# Fitting a nanobody to a BlaI/MecI/CopY family regulator

How can one binder cover an oily surface while accommodating the charges around it? This site on a BlaI/MecI/CopY family transcriptional regulator from Eubacteriales mixes leucine, methionine and phenylalanine with glutamates and lysines. Burying hydrocarbon is generally favorable, but taking water away from a charged group is costly unless a polar partner replaces it.

Target sequence: MERKKTRLNESEMKVMQIIWNAGHPITGQQVLGQITEQYKGSWHPRTIYPLMRKLSEKGMIRDVGSARVGKVYARQFLPAISRPEYMALRIMETLPEAELPQFLSYFSY

Starting nanobody (VHH): EVQLVESGGGLVQTGDSLRLSCAASGSTHPIIFTAWFRQAPGKQRELVARVILGGSPKYADFAKVRFTISRDTAKQTVYLQMSSLRPEDTAVYYCAVLVNGKAYWGQGTQVTVSS

The two are predicted to dock like this:
Amino acid sequence: MERKKTRLNESEMKVMQIIWNAGHPITGQQVLGQITEQYKGSWHPRTIYPLMRKLSEKGMIRDVGSARVGKVYARQFLPAISRPEYMALRIMETLPEAELPQFLSYFSY
Amino acid sequence: EVQLVESGGGLVQTGDSLRLSCAASGSTHPIIFTAWFRQAPGKQRELVARVILGGSPKYADFAKVRFTISRDTAKQTVYLQMSSLRPEDTAVYYCAVLVNGKAYWGQGTQVTVSS
């Protein structure tokens, strides 16, 4: 069985940039609106909601409950991993194993 | 401030099993990176196993079949299950975690495997 990778593809990264930049719990509809404004491409609910589900399964975002948005309730999300933490994980994945202790030492202070 | 307490080491015979534990205390944040390293006398510290949050464990070649890294999130504890131990596994074993943007190291636990 192939091991699951935690690396985000281009579309997943764009969604995460929106969520990381939001500074508050965010709904899928808000993500759709903001990503359409910020990035070129055809963004659609059929694309965004599966991407957010995949990000949740990867542990990148977490469901923080539902909130009333107009006359309906919508699920809201926050990052489960911060942008700096994600970047550190990417570096550690490719860093030679012998250099891991030195890399980690930069986080001790 | 997070403190790491390692335990489970000791003197064992070739072929025995041991489970090392590394208990983290003092943090409410998720541990995003966990690793076990080992260092034998006169040798450089080497990776045994590591896992990032949301990923699968990765192992050094010598550990792939015999060792298993795992985590109990409720106890904030990281484990290294070692099976079929050999004299060349003799080393001080260290756990390391990354949590809330900081890395923490345990003080080390000695594992000695006699023939």

Residues are numbered sequentially along each chain, without an antibody numbering scheme. The structures and binding effects, however plausible, are computed and have not been measured. Each round makes its substitutions in the best design so far.

## The CDR2 and CDR3 loops

The binder's Leu53 rests against target Ile81, while its Gly54 and Ala96 only graze target Thr6 and Leu104, respectively. Does L53N/G54R/A96L hurt predicted binding? Yes, it does, and the starting design stays.

The variant cannot be placed reliably on the target. Lost hydrophobic contact or crowding by larger side chains could be responsible, but the three effects cannot be separated.

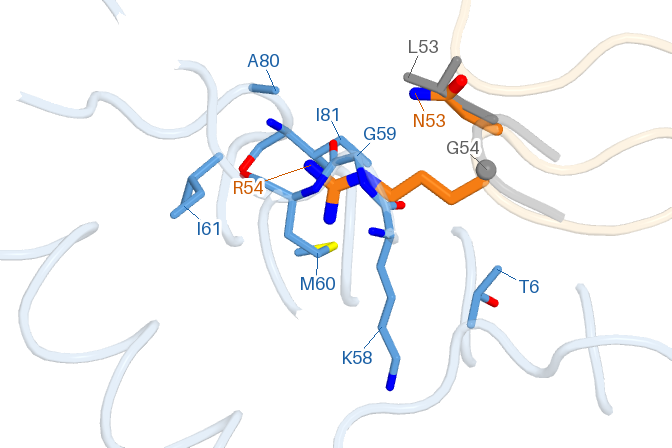
G54R and L53N, overlaid on the earlier pose near target Thr6, Lys58 and Ile81, with old side chains gray, new ones orange and target residues blue. Throughout, dashed lines are the polar contacts of just the one model drawn; the text counts only contacts that most of the models share.

In CDR3, Leu98 lies against target Phe107. Could L98F cost the binder some of its grip? No, the modelled grip tightens, and the substitution is carried forward.

Phe98 keeps that contact and also reaches target Ala88 and Met92, suggesting that the larger ring fills a hydrophobic space more completely. Elsewhere, binder Gly54 gains a backbone hydrogen bond with target Lys5.

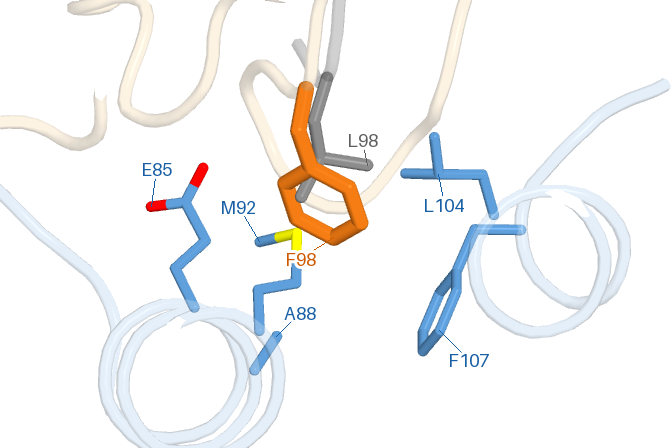
L98F among target Ala88, Met92 and Phe107.

Binder Gly55 has no lasting partner, Asn100 hydrogen-bonds through its backbone to target Glu85, and Ala103 touches target Leu104 and Phe107, pairing backbones with the latter. Does the G55T/N100Y/A103V variant lose affinity? Yes, predicted affinity falls, and the set is dropped.

No dependable bound structure emerges. A branched valine might disturb the backbone pairing, though either accompanying substitution could also contribute.

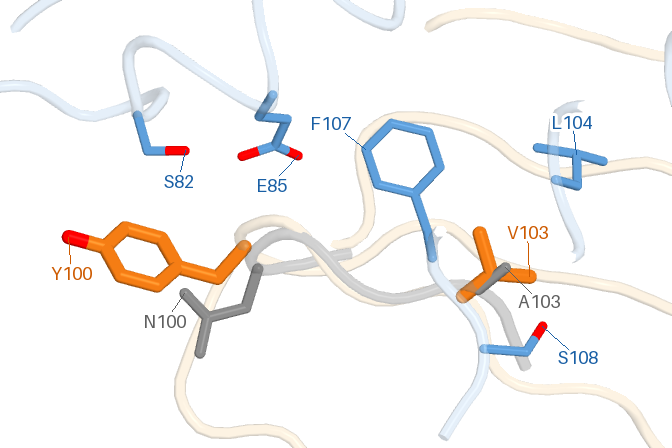
A103V and N100Y near target Glu85, Leu104 and Phe107.

## CDR1 and CDR3 against the target's helices

The binder's Phe33 sits among target Met92, Leu100 and Leu104. True or false: F33Y makes a weaker binder. True, it is predicted to be weaker, so it is not kept.

Tyr33 contacts target Leu89 and Met92 but leaves Leu100 and Leu104, and the bond from binder Gly54 to target Lys5 disappears. The added hydroxyl is probably awkward in these nonpolar surroundings.

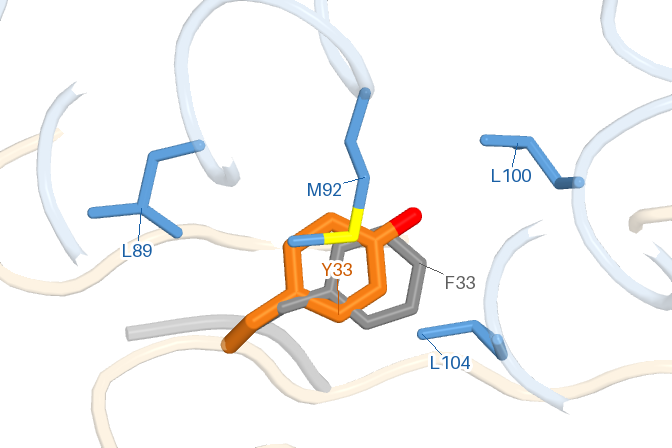
F33Y with target Leu89, Met92, Leu100 and Leu104.

Gly101 in CDR3 offers a backbone hydrogen bond to target Glu85. Which way does affinity move with G101S? Its computed affinity stays about level, and glycine remains.

Serine makes the same bond, which may explain why the added side chain matters little.

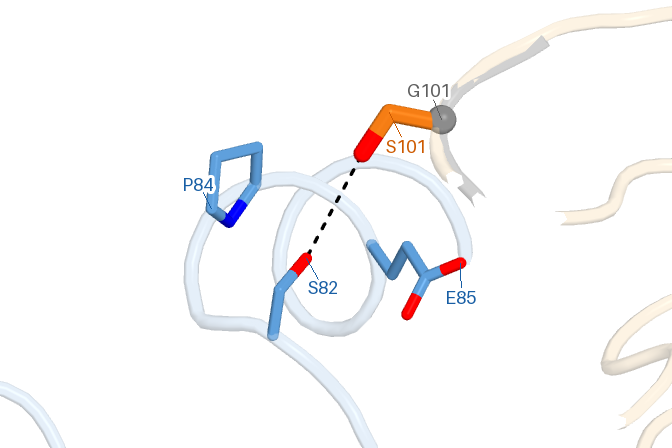
G101S beside target Ser82, Pro84 and Glu85.

## The helical face and its flanking loops

Binder Ile52 leans on target Leu89 and Glu93, while the backbones of binder Gly54 and Asn100 bond to target Lys5 and Glu85, respectively. Is I52H/G54R/N100K predicted to improve on the best design so far? No, it is a large step backward and is discarded.

Its placement is too uncertain to read contacts from. Both sets containing G54R have fared poorly, which makes an arginine near the target's basic N-terminal segment suspect, but neither isolates it.

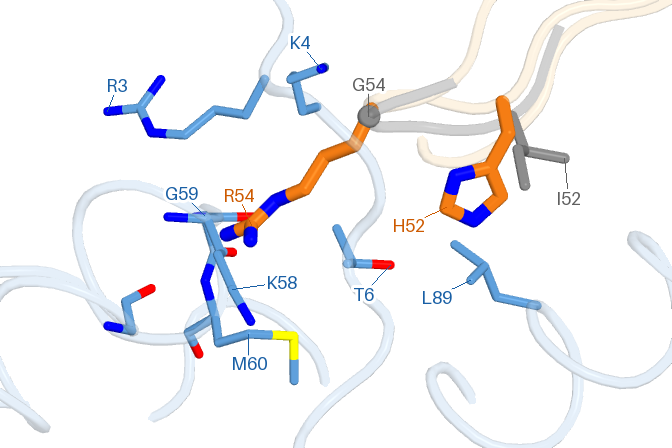
G54R and I52H superimposed on the earlier pose, near target Lys4, Thr6, Lys58 and Leu89.

The ring of binder Phe98 meets target Ala88, Met92 and Phe107. Does F98H hurt binding? Yes, predicted binding suffers badly, and phenylalanine stays.

The variant has no well-defined binding arrangement. Histidine is also aromatic, but smaller and much more polar, so this position appears to need hydrophobic bulk that a ring alone does not guarantee.

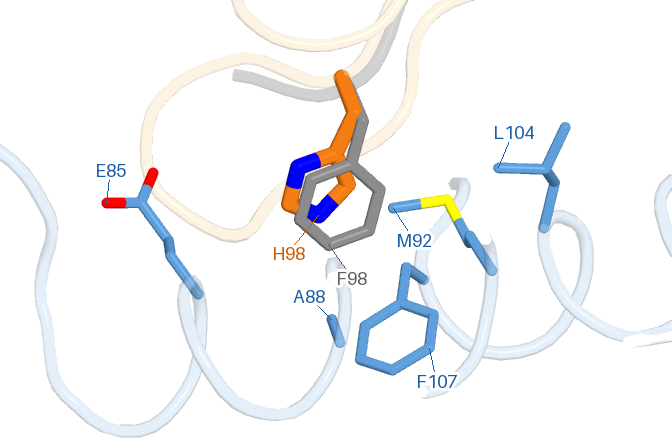
F98H overlaid on the earlier pose, among target Ala88, Met92 and Phe107.

Binder Gly54 pairs backbones with target Lys5, its neighbor Gly55 has no steady contact, and binder Lys102 lies along target Tyr109. Could G54A/G55S/K102R loosen the binder's grip? No, the grip is expected to tighten, and all three are adopted.

Ala54 gives up the backbone bond and just brushes target Lys4, Ser55 settles against that same lysine, and Arg102 keeps the tyrosine contact. Binder Leu53 gains target Leu89, while binder Arg50 loses its hydrogen bond to the target's Met92 backbone. CDR2 may be seated better overall, but no single substitution can take the credit.

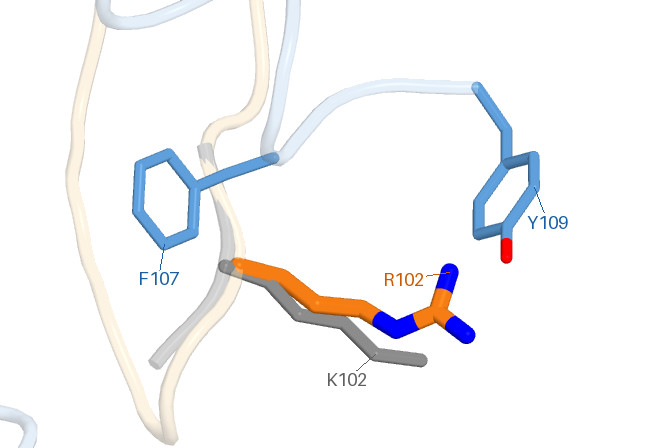
K102R beside target Phe107 and Tyr109.

Arg50 in CDR2 now makes only glancing contact with target Met92 and Glu93. Does the R50V variant lose affinity? Yes, the predicted loss is large, and arginine is retained.

The complex becomes uncertain, and those faint contacts do not explain so large an effect. Arg50 bonds to the target's backbone in other designs, so its length and hydrogen-bond donors may matter more than this one structure suggests.

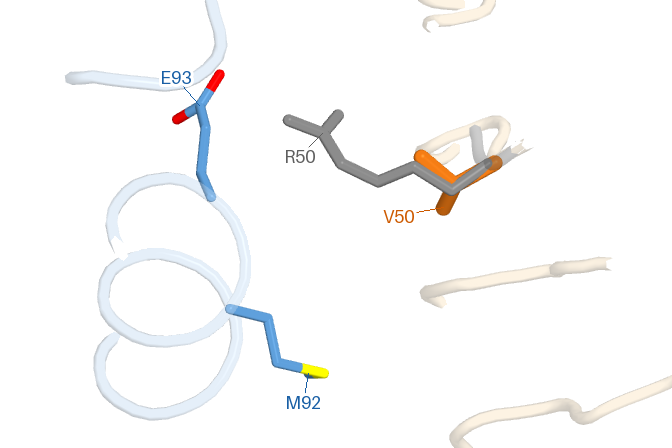
R50V placed on the earlier pose, next to target Met92 and Glu93.

## CDR1 on the helices and CDR2 at the N-terminal segment

The binder's Ile32 touches target Ile81, Glu85 and Leu89. True or false: I32S weakens binding. False, it gives a stronger predicted binder, which becomes the best design so far.

Ser32 hydrogen-bonds to target Glu85 and still touches Leu89. Binder Ile52 also gains target Met92, and binder Phe98 gains target Glu85. A small hydroxyl probably suits the carboxylate better than a bulky hydrocarbon does, and may let the surfaces draw closer.

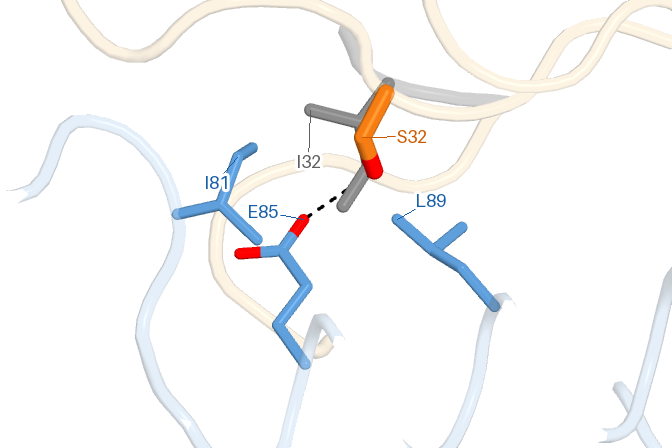
I32S with target Ile81, Glu85 and Leu89.

Ser56 in CDR2 rests on target Arg3 and bonds to the target's Lys4 backbone through both its own backbone and its hydroxyl. In which direction does S56N move affinity? Predicted affinity hardly moves, so serine stays.

Asn56 only skims those two residues. The contacts do not account for the unchanged result, although exposed hydrogen bonds often add little because water can replace them.

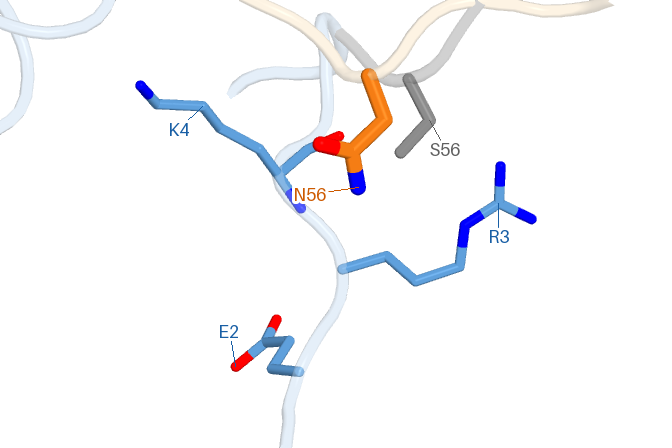
S56N near target Glu2, Arg3 and Lys4.

Binder Phe33 now contacts target Met92 and Leu104. Is F33M predicted to improve on the best design so far? Yes, it is an improvement and is carried forward.

Met33 keeps both partners. Binder Phe98 gains target Leu89, although binder Gly101 loses its bond to target Glu85 and binder Trp105 leaves target Pro101. Taken with the tyrosine result, this suggests that a flexible, nonpolar side chain fits here more easily than a rigid ring.

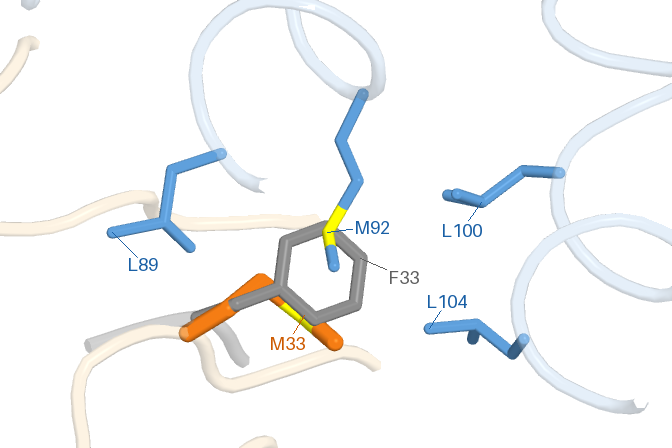
F33M among target Leu89, Met92, Leu100 and Leu104.

The binder's Ser55 now lies against target Lys5. Does S55T hurt binding? No, computed binding is essentially unchanged, and serine is kept.

Thr55 spreads across target Lys4, Lys5 and Thr6, while binder Leu53 loses its contact with Thr6. The gain and loss may simply cancel.

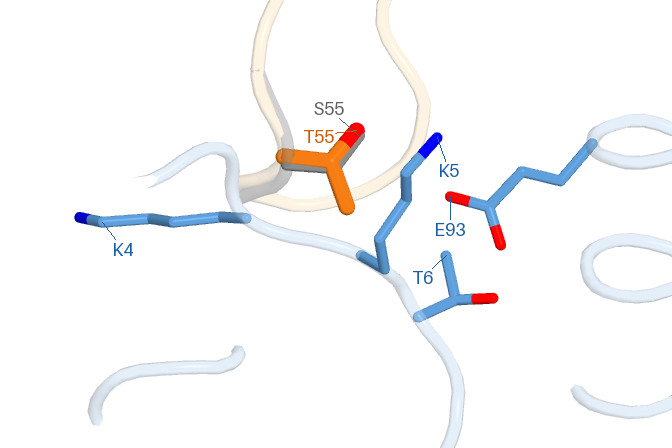
S55T beside target Lys4, Lys5, Thr6 and Glu93.

## The hydrophobic center and its rim

Binder Phe98 is now surrounded by target Glu85, Ala88, Leu89, Met92 and Phe107. Could F98V cost the binder some grip? Yes, the modelled grip loosens, and valine is rejected.

Val98 scarcely reaches target Glu85, Met92 and Leu104, and seems too short to fill the space. The backbone bond to Glu85 passes from binder Asn100 to Gly101, and binder Trp105 regains target Pro101, apparently without making up the loss.

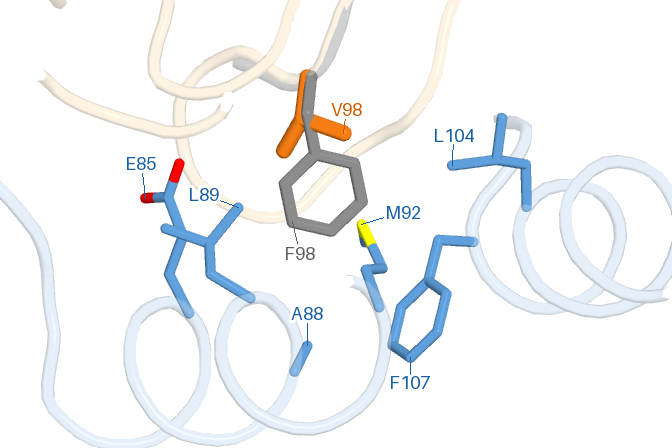
F98V with target Glu85, Ala88, Leu89, Met92 and Phe107.

Pro30 in CDR1 lightly brushes target Ala80 and Ile81. Does the P30V variant lose affinity? No, predicted affinity is preserved, but with no clear gain proline remains.

Val30 sits more firmly against both residues. Extra contact at this edge appears to be worth little.

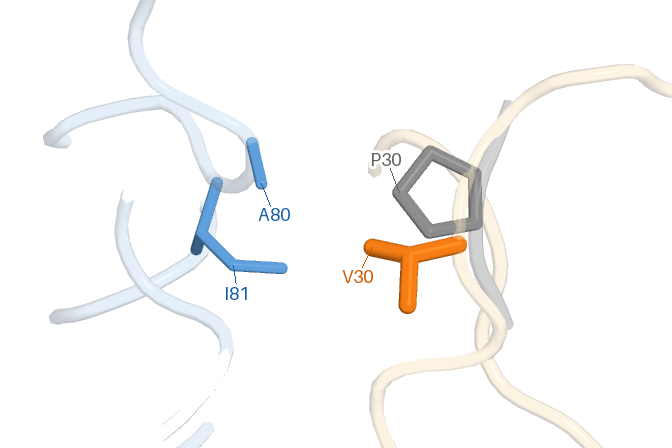
P30V next to target Ala80 and Ile81.

Binder Phe98 still bridges target Phe107 and the helical stretch from Glu85 to Met92. True or false: F98L, which restores the starting residue, makes a weaker binder. True, predicted binding weakens, and phenylalanine stays.

Leu98 reaches target Glu85, Leu89, Met92 and Phe107 but misses Ala88. The binder's Asn100, Gly101 and Trp105 change contacts as they do with valine, and its Arg50 loses a hydrogen bond to the target's Glu93 backbone. Again, the larger ring seems to fill the site better.

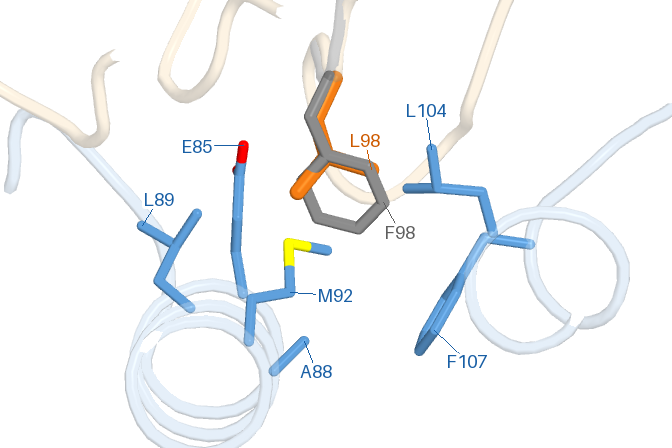
F98L among target Glu85, Ala88, Leu89, Met92 and Phe107.

Ser55 in CDR2 still rests on target Lys5, within a run of basic residues. Which way does affinity move with S55D? The prediction moves downward, and aspartate is not adopted.

Asp55 touches target Lys4 and Lys5 and bonds to the Lys5 backbone, but it also comes close to target Glu93. Binder Arg50 loses its bond to that glutamate's backbone, and binder Ala54 and Ser56 lose target Lys58 and Arg3, respectively, although binder Trp105 regains target Pro101. Repulsion between the carboxylates plausibly outweighs the gains, since neutral serine and threonine are both tolerated.

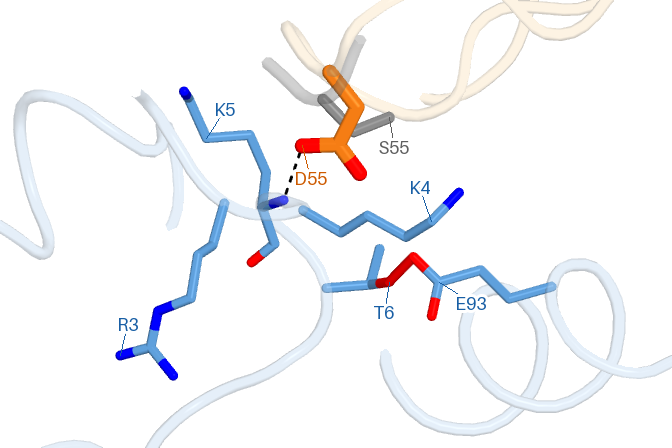
S55D near target Arg3, Lys4, Lys5 and Glu93.

## The whole interface

The best design overall carries I32S/F33M/G54A/G55S/L98F/K102R. It is predicted to bind far better than the start, and its interface is modelled with confidence.

Final sequence: EVQLVESGGGLVQTGDSLRLSCAASGSTHPISMTAWFRQAPGKQRELVARVILASSPKYADFAKVRFTISRDTAKQTVYLQMSSLRPEDTAVYYCAVFVNGRAYWGQGTQVTVSS

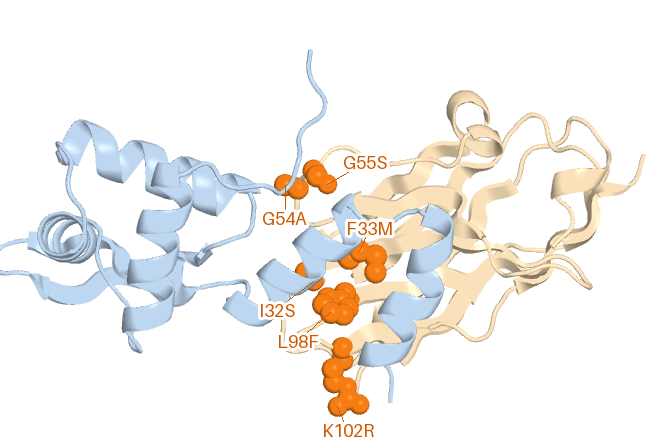
The final complex, with the target pale blue, the binder pale orange and side chains that differ from the start as orange spheres.

The predictions favor a well-filled nonpolar center over target Leu89, Met92, Leu104 and Phe107. Binder position 98 does best with phenylalanine, ahead of leucine, valine and especially histidine, while position 33 prefers methionine to either ring tried. The binder's framework residues Phe37 and Trp105 extend this surface, and its Ala103 pairs backbones with target Phe107, though none is tested alone.

Around that center, the predictions favor well-placed polar groups on the binder: serine at 32 facing target Glu85, arginine at 50 by the target's Glu93 backbone, and a small neutral residue at 55. Its Ala54 and Arg102 are supported only as part of a set, while positions 30, 56 and 101 tolerate the substitutions tried without benefit. The changes to avoid are smaller or more polar residues at 98, tyrosine at 33, a short hydrophobic replacement at 50, and negative charge at 55, where the target's lysines have a glutamate close by.